The starting design was a 74-residue minibinder against a barstar (barnase inhibitor) domain-containing protein from Sphingomonadaceae.

Target sequence: MKKDYEPLLSAGRHEMTIGDFETQFVVGLGGSSRSTIWQEFKTSVLQPLKQYQIPCELWLDGSFITKCPEPDDIDGSLMVLSEVIDNLDEDAFSYLKKFDDYNPGFDKCLDLFLCQLYPKAHPLHGGDNDPDGWAWQWSRERNSSWLKGFVVIPFR

Starting binder: GAQELRPPNAFIMMFRREGKKMVKKVKDPKEKEKLADAFRKVEALMEKNGNAGSVEFWLEQAIKIANGETPDPN

Backbone model:
């Protein structure tokens, strides 16, 4: 189950829409697990992000974007600007905070993290929260020196 | 501030990533929450004491706490 599959994407960022991602990695790769996971992702992530009007980038990685026949989960991060987070109402903030929790109550097929981003002028910009540093960490293969690409979906 | 999400450093992010994976694998809801609570406690200790030790050392402390064991003093 923890087999490393050859990457489908060259190292680095691969920007696409939600529709393009679904066509390429859900419909195009097929399999019952991808369809099930994707439905859960739409219901538990995309729909609430739209409802709460939380703009972000969705960075997706893991076996879901490989030739793995039946991935167990969808792996990724929600990249959210600090000013967006600062202006969320209480319900939206409570939803987003789930991604920081060790037991958020999401279906186990969702393996998602929150990453708060600061603009270049902000004192906290860079370091561990640098988007380029995160791209480097996500591009690494689990058990070898192979580099992997990841998907970036601008969400509005 | 009251509405504040401070991003963790890379060491804590690695710990959190592995801890969430371990919690996700637990099937019994009661045991799942016990383990999650243990990870929250250890993460707070890591923030207070800095990055002394390896990620593996801190993962072991969380598992010990979840099992009702006394954490290693070192």

The binder's first helix lay along the target's Phe113, Trp134 and Trp138, its second helix covered the target loop from Asp101 to Asn103, and both met the target's Tyr102. Its N-terminal loop reached toward the target's Ile85 and Phe93. All structures and effects came from comparing computer predictions, and none was measured. Each design was built on the best one so far, called the template.

## Design 1: N9H/S54L

The binder's loop residue Asn9 rested against the target's Asp128, while Ser54, in another loop, had no consistent partner. N9H/S54L left an equally good binder in the prediction, and the template stood. His9 only grazed Asp128 and Leu54 found no partner, suggesting that neither position contributed much in this pose.

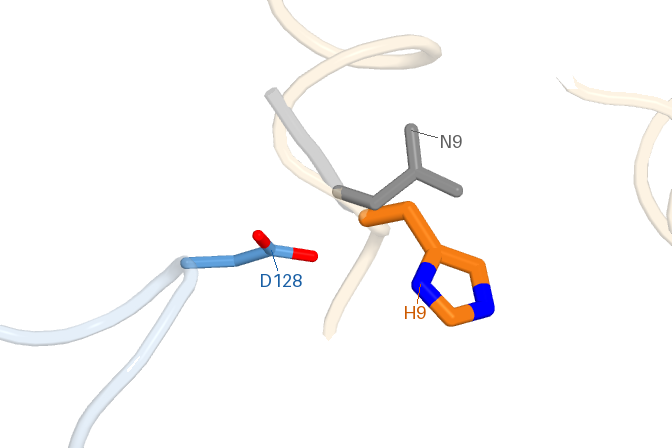
N9H beside the target's Asp128, with the old side chain gray, the new one orange and the target blue. The close-ups each come from a single predicted structure, whose polar contacts are dashed; the text counts only contacts that most of the models share.

## Design 2: E4F/K20F

Loop residue Glu4 brushed the target's Phe93. Lys20, in helix 1, hydrogen-bonded to the target backbone at Phe99 and Leu112 and lay against Tyr102 and Phe113. For E4F/K20F, binding was expected to be far weaker than the template's. No reliable pose emerged. A phenyl ring cannot donate lysine's hydrogen bonds, a plausible cause, although Glu4 changed too.

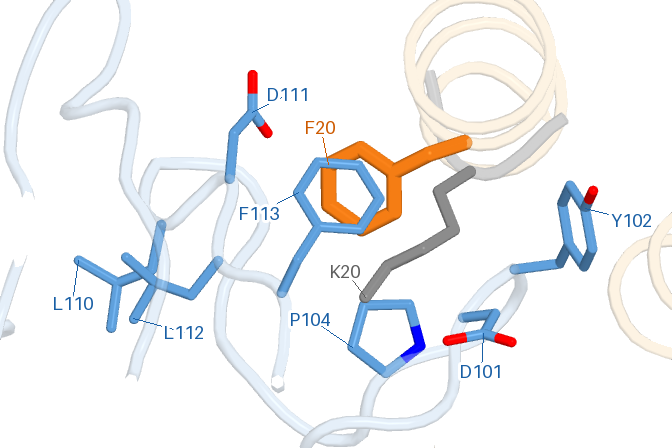
K20F among target residues including Tyr102, Leu112 and Phe113.

## Design 3: N9R/F39L

Asn9 touched the target's Asp128, and Phe39, in helix 2, leaned on its Tyr102. In N9R/F39L, the modelled interaction was greatly weakened. The pose shifted, with Arg9 forming a salt bridge to the target's Glu90 and a hydrogen bond to its Ile85 backbone. Leu39 still met Tyr102, but the binder's Lys24 lost a salt bridge to the target's Asp73. The new contacts apparently did not repay those surrendered.

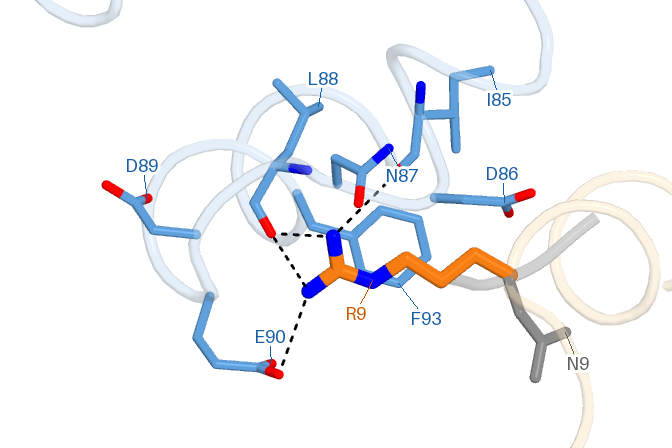
N9R near the target's Ile85, Glu90 and Phe93, with the template laid onto the variant's pose.

## Design 4: Q3M/R16N

Loop residue Gln3 lay on the target's Phe93, while Arg16, in helix 1, paired with its Asp100 and touched Tyr102. Introduced into the binder, Q3M/R16N gave a predicted affinity that was conserved, and the pair was not kept. Both packing contacts survived. The salt bridge disappeared, but the binder's Arg6 picked up hydrogen bonds to Asp100, which may have compensated.

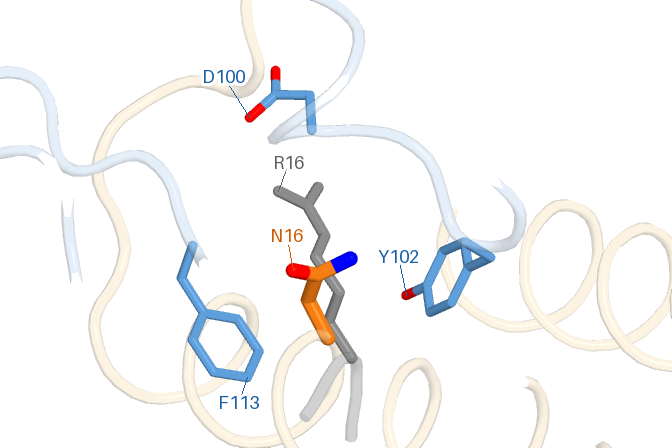
R16N with the target's Asp100, Tyr102 and Phe113.

## Design 5: A10N/K21H

In helix 1, the backbone of Ala10 hydrogen-bonded to the target's Asp128, and Lys21 scarcely reached its Asp111. A10N/K21H left the binder about as good as before by computation, so the template stayed. Asn10 packed against Asp128 in place of the hydrogen bond, perhaps an even trade, and His21 remained peripheral.

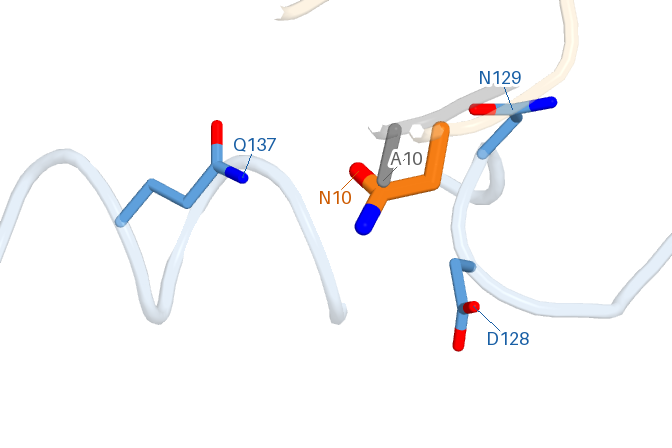
A10N with the target's Asp128, Asn129 and Gln137.

## Design 6: K20A/R40H

Lys20 held the target backbone at Phe99 and Leu112, while Arg40, in helix 2, formed a salt bridge with the target's Asp101 and touched Tyr102. For K20A/R40H, expected binding fell far below the template's. The binder could not be placed with confidence. Removing two positive side chains from this acidic region probably cost important polar contacts, though the two effects could not be separated.

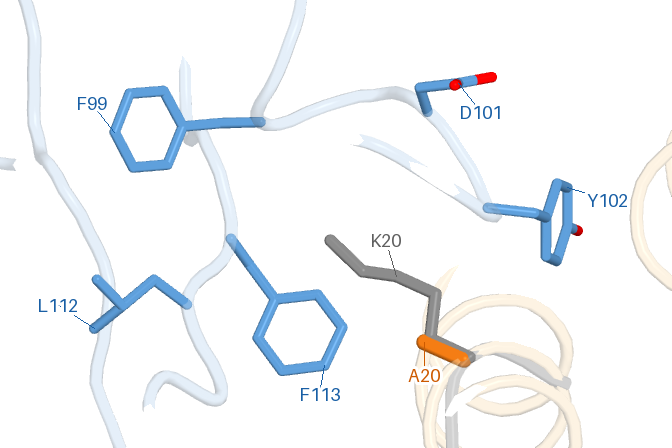
K20A laid onto the template's pose, near the target's Phe99, Tyr102 and Leu112.

## Design 7: P8N/M13F

Loop residue Pro8 skimmed the target's Asp128 and Asn129, and Met13, in helix 1, sat against its Trp134. In P8N/M13F, the predicted interaction was preserved, and the template was unchanged. Asn8 hydrogen-bonded to the target's Gln116 backbone, while Phe13 met its Phe113 and Trp138. One set of hydrophobic contacts seemed to stand in for another.

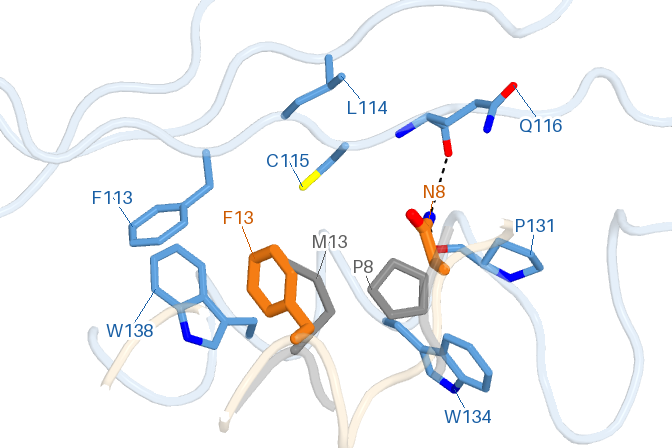
P8N and M13F with target residues including Phe113, Gln116, Trp134 and Trp138.

## Design 8: R6A/R17L

Loop residue Arg6 made only glancing contact with the target's Leu124, and Arg17, in helix 1, lay on its Phe113 and Trp138. Together, R6A/R17L gave an improved predicted affinity and became the template.

The pose shifted. Leu17 settled against the target's Phe113, Trp134 and Gln137, the binder's Ala6 and Pro7 met the target's Trp136, and the binder's Ile12 reached Gly127 on the target. This aromatic surface plausibly suited compact nonpolar side chains better than arginines, whose charge is costly to remove from water.

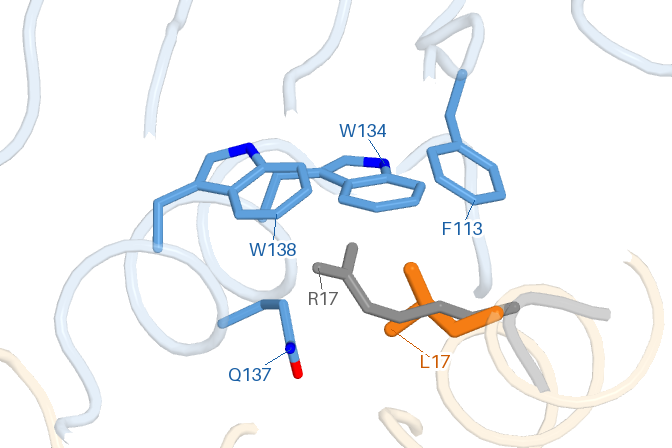
R17L with the target's Phe113, Trp134, Gln137 and Trp138.

## Design 9: N9H/E43D

Asn9 now rested on the target's Gly127, and Glu43, in helix 2, hydrogen-bonded to its Tyr102. N9H/E43D left an equally good binder as modelled and was not carried forward. His9 made only faint contacts. The shorter Asp43 kept the hydrogen bond and also packed against Tyr102, so either acid appeared able to serve.

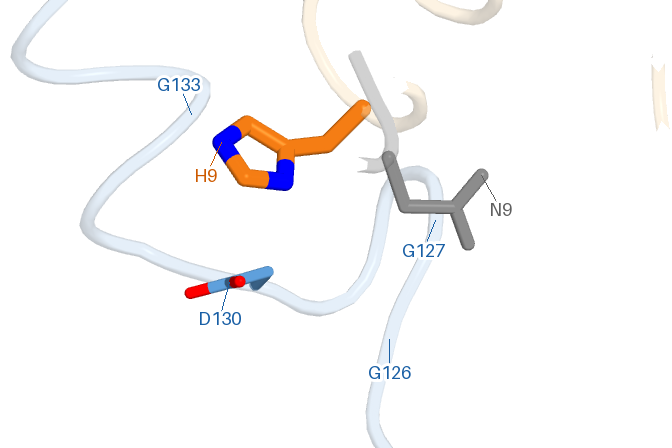
N9H near the target's Gly127, Asp130 and Gly133.

## Design 10: A6R/N9H

In the binder's loop, Ala6 sat on the target's Trp136 and Asn9 on its Gly127. For A6R/N9H, binding was expected to be much weaker than the template's. The pose moved, neither new residue held a lasting contact, and the binder's Ile12 left Gly127. Since N9H had twice been tolerated, the returning arginine was the likelier cause, perhaps too bulky to let the loop lie on Trp136.

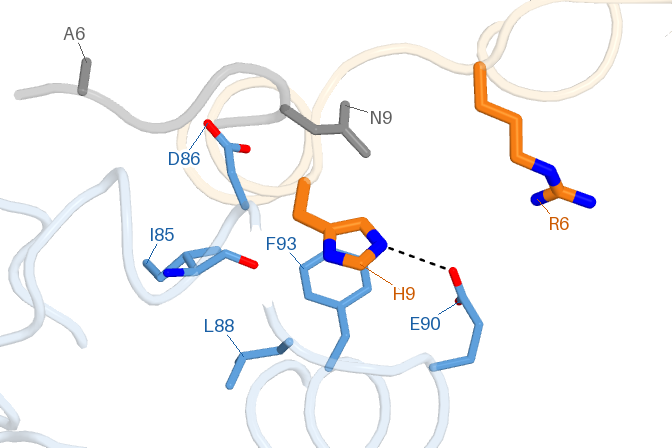
A6R and N9H with the target's Ile85, Glu90 and Phe93, the template laid onto the variant's pose.

## Design 11: K20S/R40K

Lys20 still bridged the target backbone at Phe99 and Leu112, and Arg40 paired with the target's Asp101. In K20S/R40K, the computed interaction was sharply weakened. Ser20 touched only the target's Phe113, presumably too short for the backbone bonds. Lys40 met Tyr102 but made no salt bridge, so keeping the charge had not kept the contact. Either loss could have mattered.

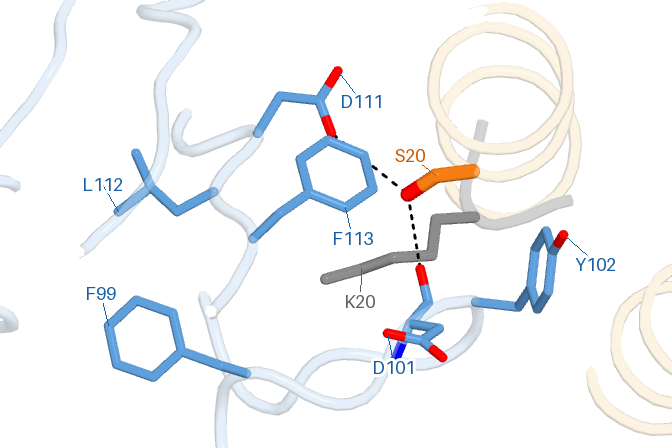
K20S with target residues including Phe99, Leu112 and Phe113.

## Design 12: L17I/E43D

Leu17 lay against the target's Phe113, Trp134 and Gln137, and Glu43 hydrogen-bonded to its Tyr102. Introduced into the binder, L17I/E43D improved the predicted affinity, and this design became the template.

Ile17 kept the same partners, Asp43 added packing on Tyr102, and the binder's Met13 gained contact with the target's Asp130. E43D had brought no gain alongside N9H, which pointed to Ile17 or the combination. Isoleucine branches nearer the backbone and may have fitted more snugly, but the contacts did not settle this.

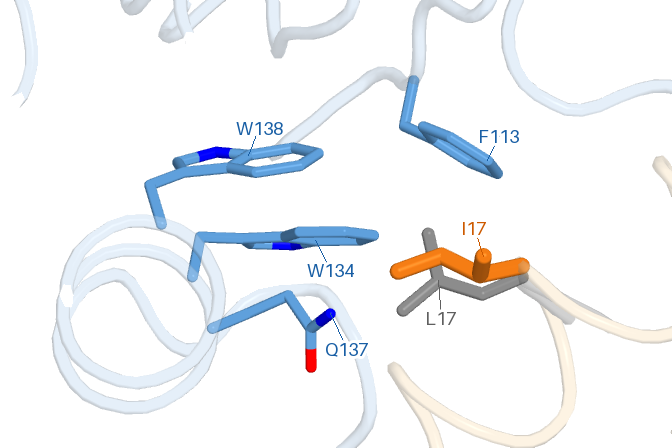
L17I with the target's Phe113, Trp134, Gln137 and Trp138.

## Design 13: R16W/K32S

Arg16 by now formed a salt bridge with the target's Asp128 and a hydrogen bond to its Asp100 backbone. Lys32, in helix 2, touched the target's Asn103. R16W/K32S left a far weaker binder in the prediction. In a different pose, Trp16 lay against the target's Lys97, Asp100 and Asp101, and Ser32 had no stable partner. Asparagine had been tolerated at position 16 in the starting design, so tryptophan's bulk or the arginine's newer role may have been responsible.

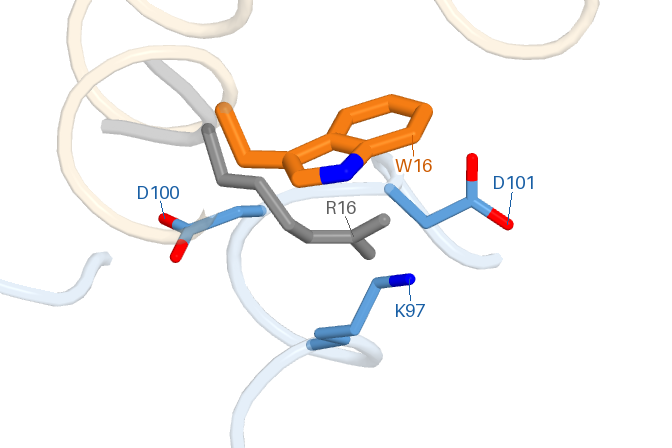
R16W near the target's Lys97, Asp100 and Asp101, with the template laid onto the variant's pose.

## Design 14: K21E/E33M

Lys21 sat near the like charge of the target's Arg142, and Glu33, in helix 2, hydrogen-bonded to its Asn103. For K21E/E33M, expected binding was weaker than the template's. Glu21 ended up near the target's Asp111, apparently exchanging one repulsion for another, and the nonpolar Met33 gave up the bond to Asn103.

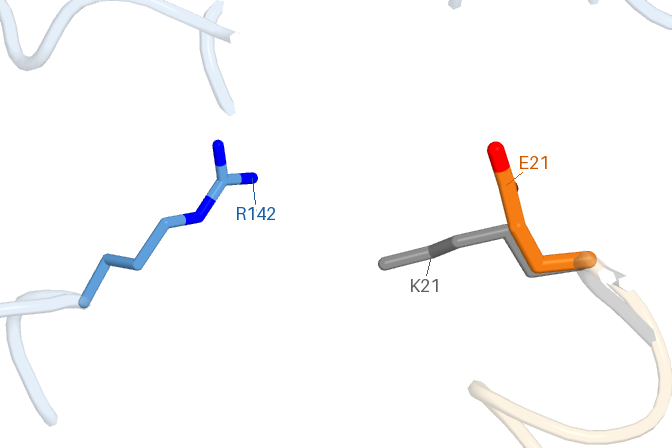
K21E with the target's Arg142.

## Design 15: M14V/D43W

Met14, in helix 1, rested on the target's Trp136, while Asp43 bonded to and packed against its Tyr102. In M14V/D43W, the modelled interaction was weakened. The shorter Val14 merely brushed the target's Gln137, and Trp43 left Tyr102 for Asp128. The binder's Lys20 also lost touch with Tyr102. A looser hold on both aromatic residues probably explained the decline.

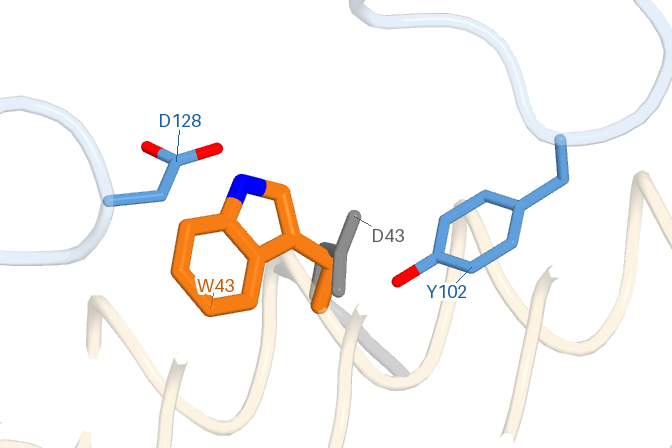
D43W with the target's Tyr102 and Asp128.

## Design 16: L5Y/R40W

Loop residue Leu5 grazed the target's Trp136, and Arg40 paired with its Asp101. L5Y/R40W gave a predicted affinity that was severely compromised. Tyr5 made a backbone hydrogen bond to Trp136, but the binder's Met14 lost that ring. Trp40 packed against the target's Asp100 and Tyr102, which seemingly could not replace the salt bridge, though the loop substitution may have contributed.

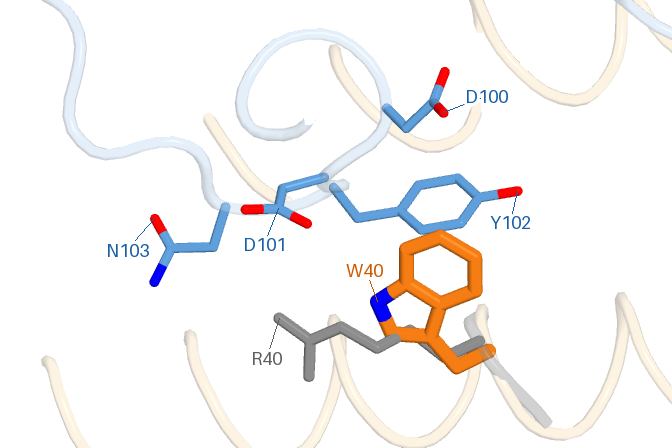
R40W beside the target loop from Asp100 to Asn103.

## Design 17: K20Q/F39L

Lys20 bonded to the target backbone at Phe99 and Leu112, and Phe39 leaned on the target's Tyr102. K20Q/F39L left a much weaker binder by computation. Gln20 kept the Leu112 bond and added one to the target's Asp111, but missed Phe99. Leu39 stayed on Tyr102, while the binder's Arg40 lost its salt bridge. A neutral amide may be a poor substitute for lysine's ammonium group, but F39L had also featured in an earlier large drop and could share the blame.

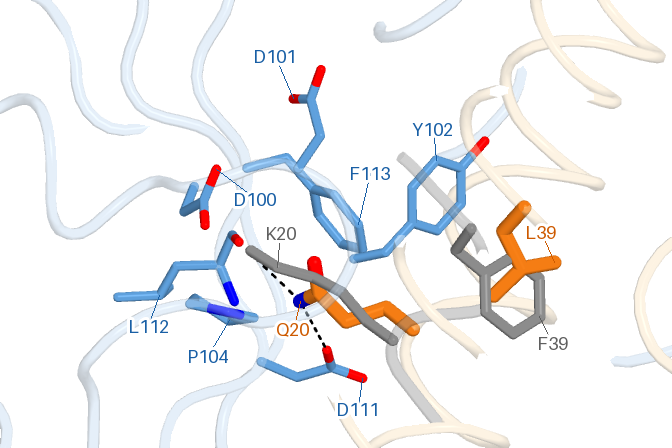
K20Q and F39L with target residues including Asp101, Tyr102, Asp111 and Leu112.

## Design 18: A2I/F39Y

Loop residue Ala2 lightly touched the target's Trp146 and Leu147, and Phe39 lay against its Tyr102. For A2I/F39Y, binding was expected to be weaker than the template's. Ile2 stayed marginal and Tyr39 still met Tyr102, so the contacts offered no clear explanation.

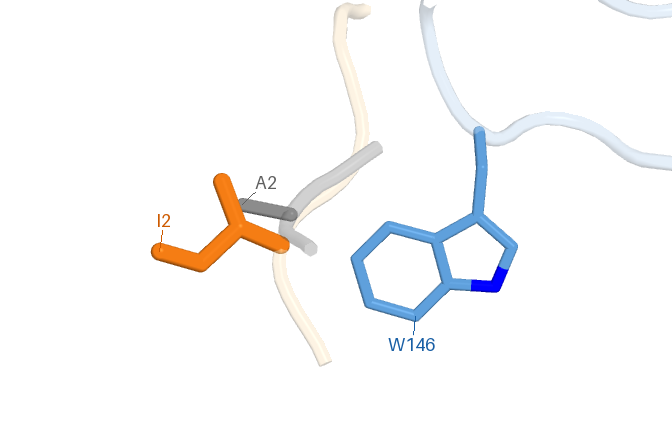
A2I beside the target's Trp146.

## The resulting binder

Design 12 was the best overall. It carried R6A/R17I/E43D relative to the start and was predicted to bind far better, with a confidently modelled interface.

Final binder: GAQELAPPNAFIMMFRIEGKKMVKKVKDPKEKEKLADAFRKVDALMEKNGNAGSVEFWLEQAIKIANGETPDPN

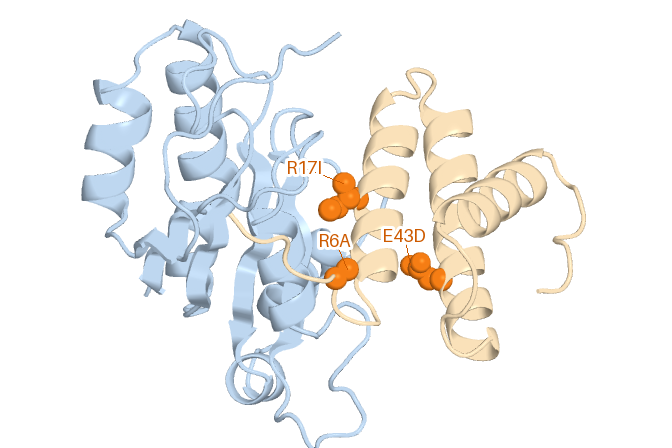
The final complex, with the target pale blue, the binder pale orange and the side chains changed by R6A/R17I/E43D as orange spheres.

## What this target wants

The predictions favored compact nonpolar side chains against the target's aromatic surface: isoleucine at binder position 17 on Phe113 and Trp134, and alanine at position 6 on Trp136, supported by the binder's Pro7 and Met14.

Around the target's Tyr102, they favored specific polar contacts. On the binder, these were Lys20 reaching the target backbone at Phe99 and Leu112, Arg40 pairing with Asp101, and Asp43 bonding to the tyrosine, with Phe39 packed alongside. In the final pose, the binder's Arg16 also paired with the target's Asp128.

Every design that replaced the binder's Lys20, Phe39 or Arg40 fared worse, although each carried a second substitution. With that same caveat, the predictions argued against arginine at binder positions 6 and 9, tryptophan at 16 and 43, and giving up the contacts that positions 32 and 33 made with the target's Asn103.